# Mutating a nanobody against a bacterial cupin domain

The starting design is a 126-residue nanobody directed at a bacterial cupin type-2 domain-containing protein. Every structure and effect described here is a computational prediction, assessed at the interface rather than measured.

Target sequence: MNVLHWQTPKGTISPMHDHIEEQFGYILKGSIEVTIGAEKAVLNPGDSYFIPGGVPHQFRLLEDSVALDVFSPKRPVPEPMVG

Starting nanobody: QVQLQESGGGLVQAGGSLRLSCAASGGKLGFYFMAWFRQAPGKAREFAAGITAPGGDTDYEDSVKGRFTISRDNAKNTMYLQMNSLKPEDTAVYYCAAQLLYEYDEDEEPDAEFYWGKGTQVTVSS

The predicted pose of the binder on its target:
């Protein structure tokens, strides 16, 4: 399992995508519209989300936001583009 | 440190096309998410287009959808923005941006840092 602490600017659209790893998230700051499968919700600090493996999902940042994501099993780190 | 450098901006007449490039250098890091943002005079910086690292899935702000295409060439470590059917309203400084995933040793906090290029000017005349 690995953890990703991220920050992303208001207005960002993280494209709809999926992956085999399950994903749990927790909102630390900001506001995020999450789409998970057919469900859509606006999440605020203190809220959490769960994405089953293989389920398409998208984030739309309504404000500058900070969150933690936990992947299980461990999600591979992408290889460097130059190397 | 990862560095991002945009190029390909310039002056173009309405209806024309430009292709922006964002070259990435430094480190053994992969990008989790890459994007183009733009800032028109007197306005806030806004998202234009994004692309995911693993699958290359893309999405766009509504005002550019169908006219702009984001892509990446991992062999050249470069992201592109093809801009077609340009309008005077597309006049802005365009910034490439990237979110990196670092894999630390087990005692380190994992982070996805958000990096910005210096920007390239696009001017669309009528």
């Amino acid at each position: 399992m690995n953890v990703l602490h991220w920050q992303t600017p208001k207005g960002t659209i993280s494209p709809m995508h999926d992956h085999i790893e399950e994903q749990f998230g927790y909102i630390l700051k900001g506001s995020i519209e999450v789409t998970i499968g057919a469900e859509k919700a606006v999440l605020n600090p203190g809220d959490s989300y769960f994405i089953p493996g293989g389920v398409p999902h998208q984030f739309r940042l309504l404000e500058d936001s900070v969150a933690l994501d936990v992947f299980s099993p461990k999600r591979p780190v992408p290889e460097p583009m130059v190397g | 440190q990862v560095q991002l450098q945009e190029s390909g901006g310039g002056l173009v007449q309405a209806g024309g096309s430009l292709r922006l490039s964002c070259a990435a250098s430094g480190g053994k890091l992969g990008f989790y998410f890459m994007a183009w943002f733009r800032q028109a005079p007197g306005k806030a910086r806004e998202f234009a287009a994004g692309i995911t690292a693993p699958g290359g899935d893309t999405d766009y702000e509504d005002s550019v959808k169908g006219r702009f295409t984001i892509s990446r060439d991992n062999a050249k470590n470069t992201m592109y923005l093809q801009m077609n059917s340009l309008k005077p309203e597309d006049t802005a400084v365009y910034y490439c941006a990237a979110q990196l995933l670092y894999e630390y040793d087990e005692d380190e906090e994992p982070d996805a840092e958000f990096y910005w290029g210096k920007g390239t000017q696009v001017t669309v005349s009528s």

Residues are numbered sequentially along each chain, not by an antibody scheme. The nanobody's CDR3 lies along the target's N-terminal strand, where binder Pro110 and Ala112 form backbone hydrogen bonds with target His5. Framework residues Phe37, Phe47 and Trp116 cover the target's stretch from Pro9 to Ile13, and CDR2 meets target Pro15. CDR1 reaches the target's C-terminal loop at Arg75 and Met81.

Each step mutates the template, meaning the best design so far, and is compared with it.

## 1. L29W, I51E, D57Y and A112E

In CDR1, Leu29 grazes target Glu79 to Met81. In CDR2, Ile51 just reaches target Pro15, and Asp57 skims Pro15 to His17. Ala112 in CDR3 rests on target Leu4 and Trp6 while pairing with the His5 backbone.

The combination ranks worse, and the template stays. No reliable pose emerges. Putting charges at two nonpolar positions could be costly, but the four effects cannot be separated.

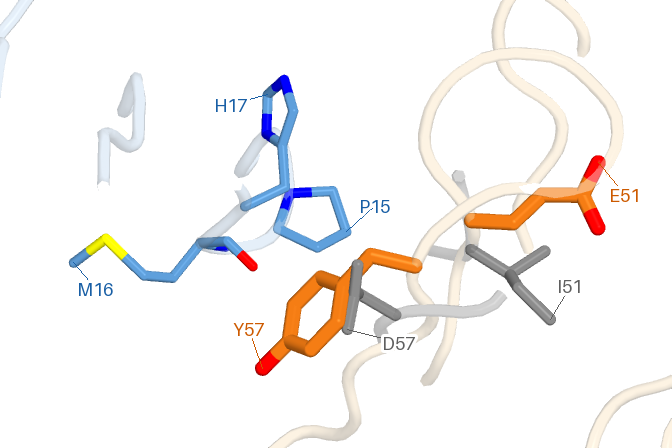
D57Y and I51E near target Pro15, Met16 and His17, with old side chains gray, new ones orange and target residues blue. Dashes in these pictures mark polar contacts in a single prediction; the description keeps to bonds found in a majority of the models.

## 2. F114Y

This mutation adds a hydroxyl to the CDR3 ring that lies against target Pro9.

Predicted binding is far weaker, so Phe114 remains. The variant cannot be placed with confidence. Binder Phe37 and Trp116 also gather around Pro9, and this nonpolar cluster may offer a hydroxyl neither room nor a partner.

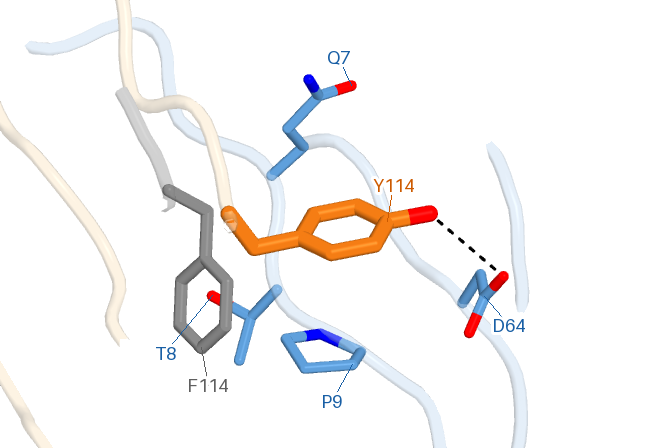
F114Y beside target Gln7, Thr8 and Pro9.

## 3. A112P

Binder Ala112 touches target Leu4 and Trp6, and its backbone hydrogen-bonds to His5.

Proline here is predicted to diminish binding sharply and is not kept. The complex has no dependable pose. Proline lacks a backbone NH and restricts the chain's shape, so it probably disrupts pairing with the target strand.

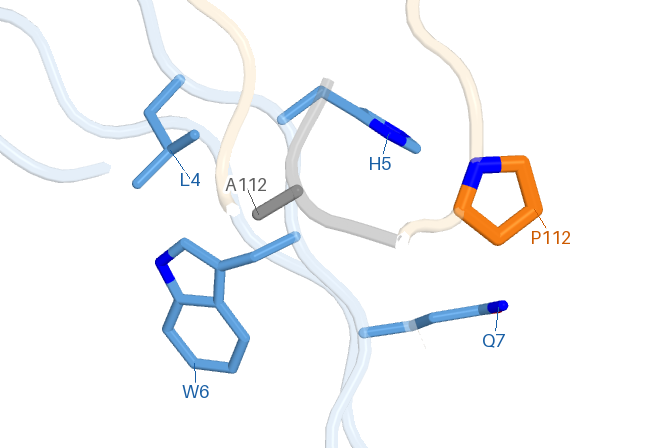
A112P, overlaid on the template's pose, with target Leu4, His5, Trp6 and Gln7.

## 4. D57I

Asp57 sits at the edge of the interface, making slight contact with target Pro15, Met16 and His17.

The variant ranks far worse, and aspartate stays. There is no trustworthy pose, and such light contacts do not explain so large a loss. Aspartate may help shape CDR2 or suit the polar surroundings of target His17.

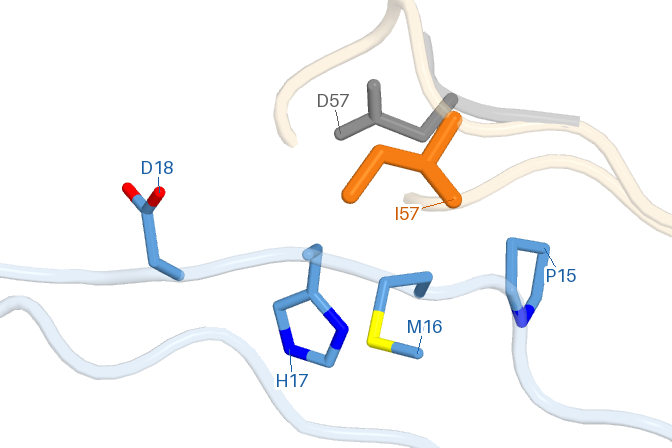
D57I, overlaid on the template's pose, near target Pro15 to Asp18.

## 5. I51F

An aromatic ring replaces CDR2's Ile51, which only brushes target Pro15.

This design is predicted to bind much more weakly and is dropped. Its placement is uncertain. In nanobodies this residue usually faces into the fold, so a side chain of different shape or charge may disturb the support for CDR2.

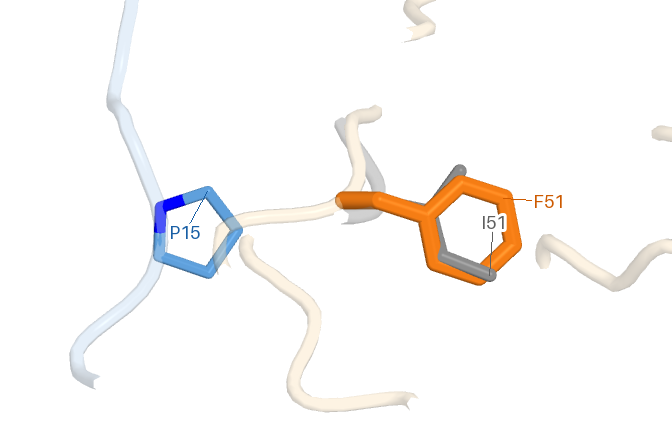
I51F, overlaid on the template's pose, with target Pro15.

## 6. L29G, G30R, D57P and Q99A

Binder Leu29 and Gly30 lie loosely along target Pro78 to Met81, and Asp57 skims Pro15 to His17. Gln99 in CDR3 hydrogen-bonds to target Thr8 and the Gln7 backbone.

Together these mutations are predicted to diminish binding greatly, leaving the template unchanged. No convincing pose is found. Removing Gln99's hydrogen bonds is one possible cause, but the glycine and proline changes could also reshape CDR1 and CDR2.

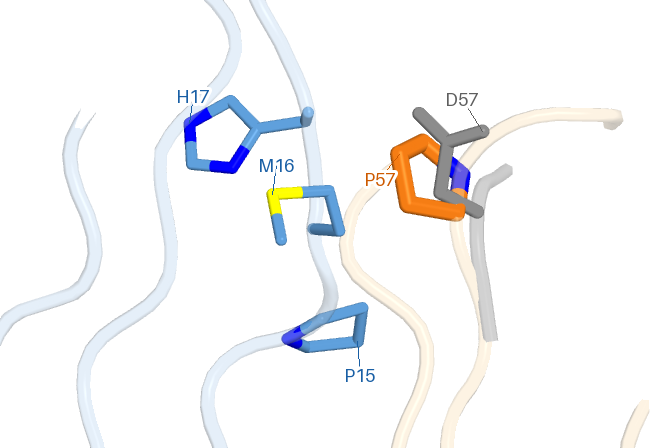
D57P, overlaid on the template's pose, near target Pro15, Met16 and His17.

## 7. Q99M

Methionine, of similar length, replaces the binder glutamine that bonds to target Thr8 and the Gln7 backbone.

Predicted binding is much weaker, and Gln99 is retained. The variant lacks a reliable pose. Methionine can fill the space but cannot reproduce the amide's hydrogen bonds, which suggests that polarity matters here.

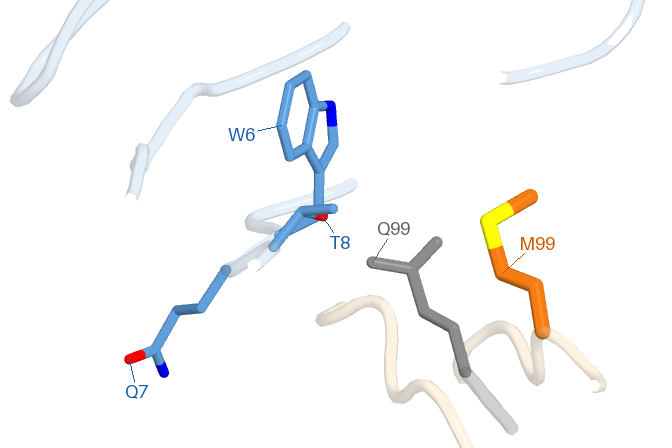
Q99M beside target Trp6, Gln7 and Thr8.

## 8. P110M

Pro110 in CDR3 makes a backbone hydrogen bond with target His5.

The variant ranks better and becomes the template. Met110 keeps that bond, adds backbone pairing with target Val3 and packs against Leu4. Binder Glu108 also pairs with the Val3 backbone, while binder Leu101 loses its contact with Leu4. Replacing proline frees a backbone NH, which probably lets CDR3 follow the target strand farther, and methionine supplies a flexible nonpolar partner for Leu4.

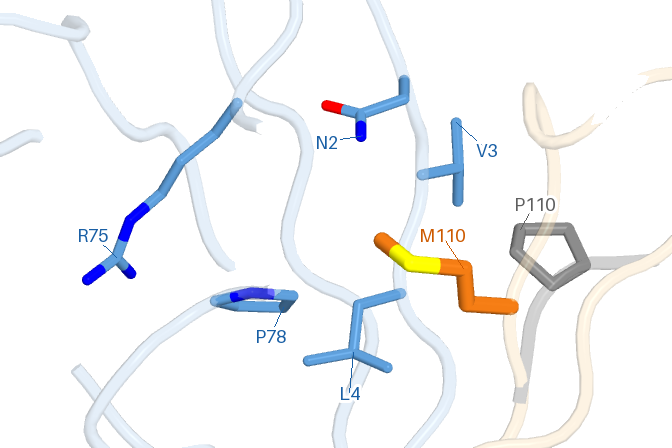
P110M with target Asn2, Val3, Leu4, Arg75 and Pro78.

## 9. F33Y

Phe33 in CDR1 rests against target Thr12 and Pro15.

Tyrosine is predicted to diminish binding, so phenylalanine stays. Tyr33 preserves both contacts and adds a hydrogen bond to the backbone of target Ile13. The contacts alone do not explain the decline, though the new bond may fail to repay the cost of taking a hydroxyl out of water.

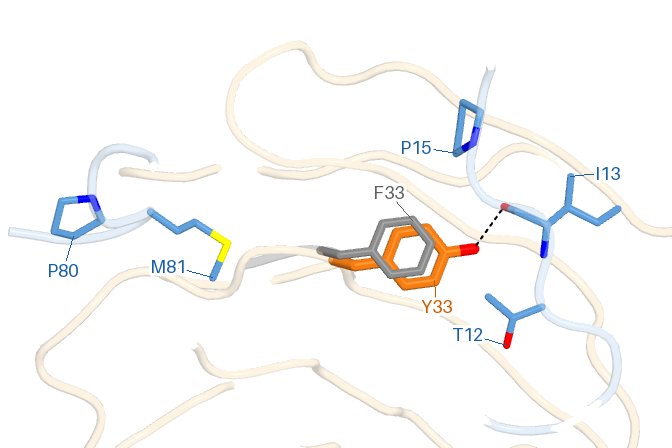
F33Y beside target Thr12, Ile13 and Pro15.

## 10. A53S, P54A, D57L and E106T

Binder Ala53 and Pro54 in CDR2 and Glu106 in CDR3 have no consistent contact with the target. Asp57, in this template, lies against target Pro15.

The set ranks far worse and is discarded. It yields no dependable pose. Leucine at 57 recalls the isoleucine of step 4, but losing Pro54 could also loosen CDR2, and no single mutation can be blamed.

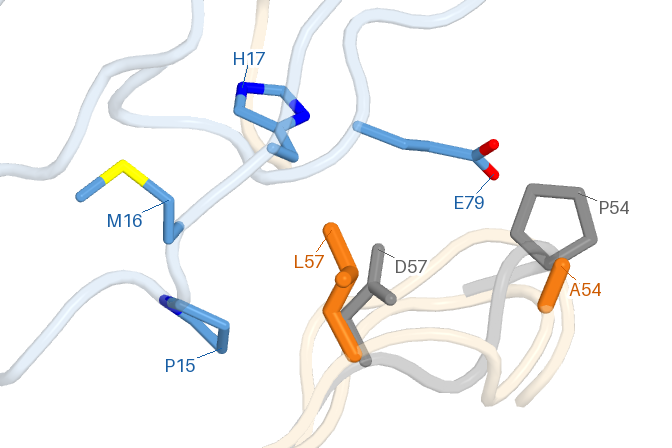
D57L and P54A, overlaid on the template's pose, with target Pro15, Met16, His17 and Glu79.

## 11. A53G, M110P, A112P and F114A

Binder Ala53 has no regular target partner. Met110 pairs with the backbone of target Val3 and His5 and touches Leu4, while Ala112 pairs with His5 and touches Trp6. Phe114 covers target Thr8 and Pro9.

The variant is predicted to bind far more weakly, and the template stands. Its pose is unresolved. Two prolines in the pairing segment are probably disruptive, in line with steps 3 and 8, and the ring over target Pro9 disappears too.

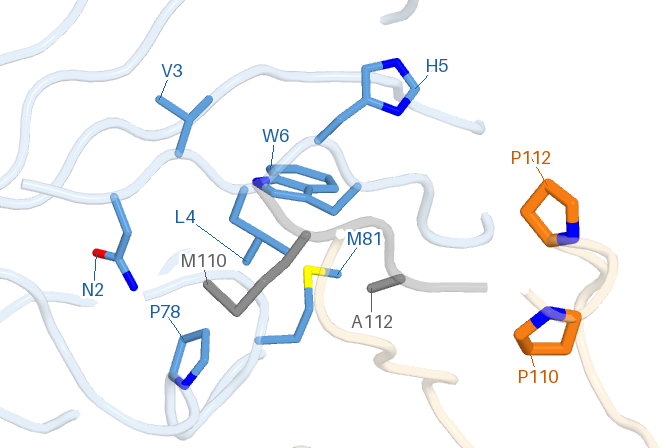
M110P and A112P, overlaid on the template's pose, along target Asn2 to Trp6.

## 12. D107G, E108D, E109K and E113Q

All four mutations fall on acidic CDR3 residues. Asp107 forms a salt bridge with target Lys74, and Glu108 pairs with the Val3 backbone. Glu109 and Glu113 lightly touch target Val3 and Gln7, respectively.

Predicted binding is stronger, and all four enter the template. Asp108 keeps the backbone bond and takes over the salt bridge, while Gly107 only grazes Lys74. Lys109 brushes target Val3 and His5, and Gln113 stays lightly against Gln7. Less crowding of negative charge, or extra flexibility from glycine, may help the loop settle, but the gain belongs to the group.

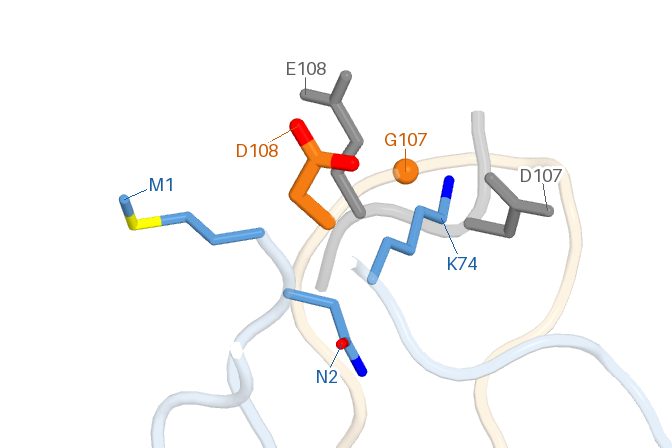
E108D and D107G near target Met1, Asn2 and Lys74.

## 13. K109T

Binder Lys109 makes only glancing contact with target Val3 and His5.

The variant ranks about the same, so the template keeps lysine. Thr109 just reaches Val3, and binder Tyr32 gains contact with target Pro78. A positive charge at 109 therefore seems unnecessary, as might be expected of a peripheral side chain.

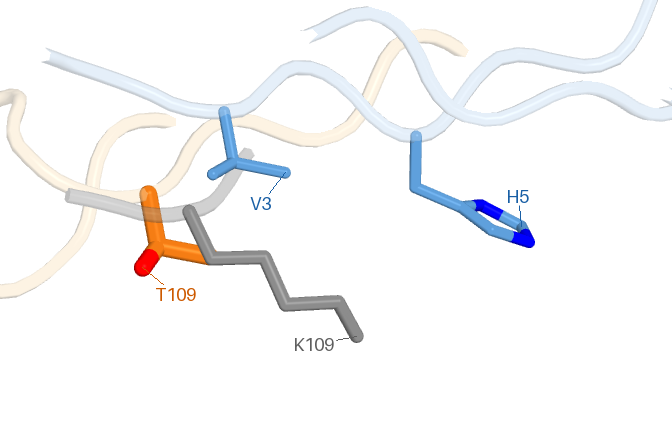
K109T beside target Val3 and His5.

## 14. D57Y, D59N, Y102W and E103D

In CDR2, Asp57 skims target Pro15 to His17, while Asp59 rests on Ile13 and Pro15 and hydrogen-bonds to Gln58. In CDR3, Tyr102 lies against target Arg75, and Glu103 grazes Lys74 and Val77.

Predicted binding is far weaker, and none of the four is kept. Tyr57 packs on Pro15. Asn59 retains its packing but bonds to the Ile13 backbone instead of Gln58. Trp102 meets Pro78 instead of Arg75, and Asp103 only brushes Val77. The new contacts may be poor substitutes for the old, though Asp57 has again been replaced and the cause is not isolated.

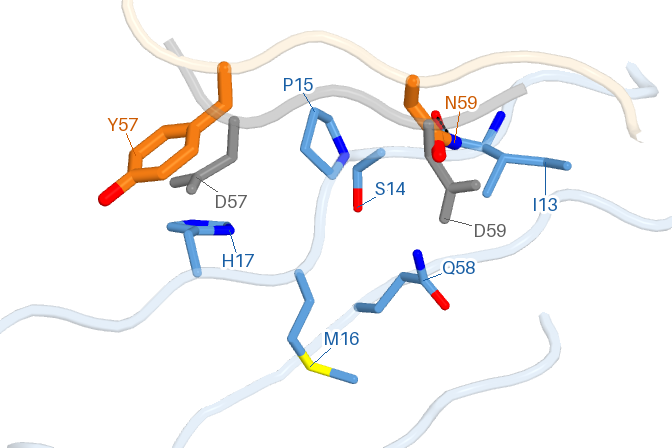
D59N and D57Y with target Ile13, Pro15, His17 and Gln58.

## 15. L101I

Leu101 in CDR3, which touches target Leu4 in the current template, is exchanged for its isomer.

The mutation is predicted to boost binding and is carried forward. Ile101 packs against target Val77 instead. Binder Tyr32 gains contact with target Leu4 and Arg75, and binder Lys28 with Pro80, while Gln99 loses its bond to the Gln7 backbone. Branching closer to the backbone may let CDR3 and CDR1 fit together better against the target's C-terminal loop.

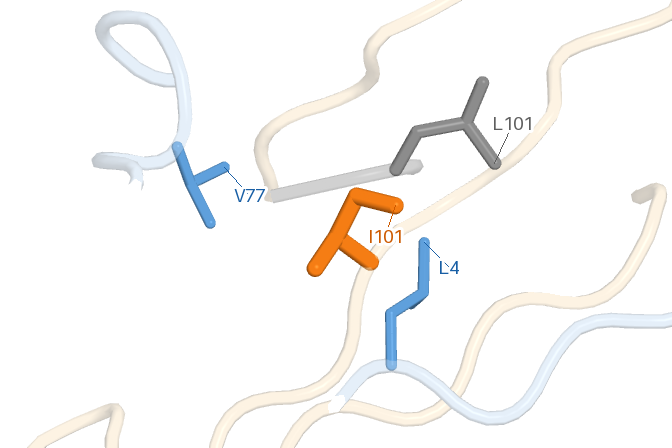
L101I, with the earlier binder overlaid on the new pose, beside target Leu4 and Val77.

## 16. Q99A

Binder Gln99, now hydrogen-bonded to target Thr8, is trimmed to alanine.

The variant ranks far worse, and glutamine stays. No reliable pose is obtained. Since methionine also fares badly here, the amide and its bond to Thr8 probably matter more than bulk alone.

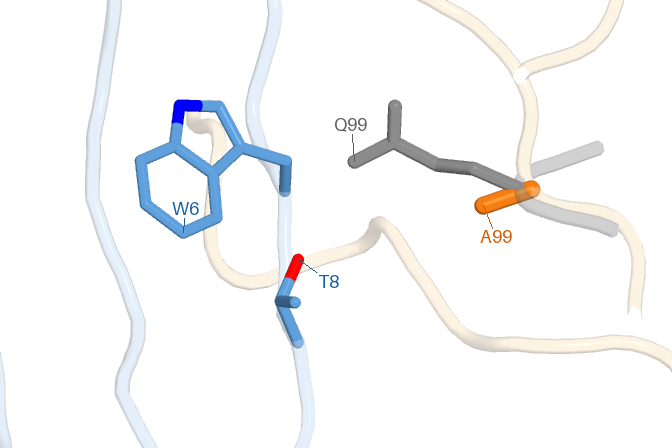
Q99A, overlaid on the template's pose, with target Trp6 and Thr8.

## The resulting design

The best design is the template from step 15, carrying L101I, D107G, E108D, E109K, P110M and E113Q, all in CDR3. It ranks far better than the start, although confidence in its predicted interface is only moderate.

Final nanobody: QVQLQESGGGLVQAGGSLRLSCAASGGKLGFYFMAWFRQAPGKAREFAAGITAPGGDTDYEDSVKGRFTISRDNAKNTMYLQMNSLKPEDTAVYYCAAQLIYEYDEGDKMDAQFYWGKGTQVTVSS

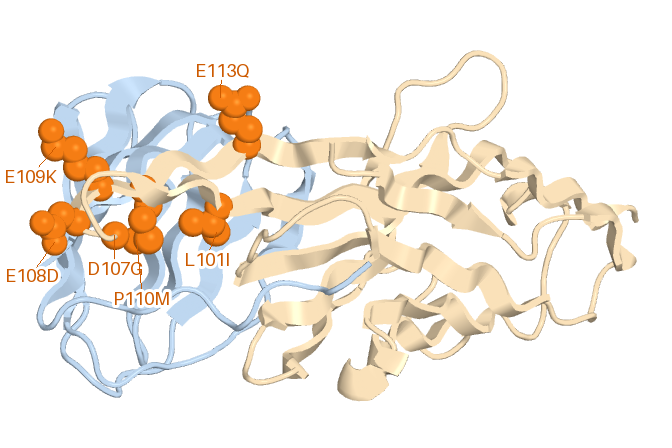
The whole final complex, with the target pale blue, the binder pale orange and side chains that differ from the start as orange spheres.

## What this target wants

Above all, the predictions favor a CDR3 that pairs with the target's N-terminal strand. Binder Asp108, Met110 and Ala112 make backbone bonds along target Val3, His5 and Gln7. Methionine suits 110, where it covers target Leu4 and Phe71, and alanine fits at 112 beside Trp6. Proline is disfavored at both positions.

Around this strand, the models favor glutamine at binder position 99 for target Thr8, isoleucine at 101 for Val77, and an acidic residue within reach of Lys74. Position 109 accepts lysine or threonine. Binder Phe114 at target Pro9 and Phe33 at Thr12 and Pro15 both fare better without a hydroxyl. The framework aromatics over target Pro9 to Ile13, and binder Tyr32 and Met34 against the C-terminal loop, also carry the modelled interface but are untested.

In CDR2, the predictions favor leaving Ile51 and Asp57 alone. Every variant that replaces either ranks worse, so a light contact with the target does not mean that a position is free to change.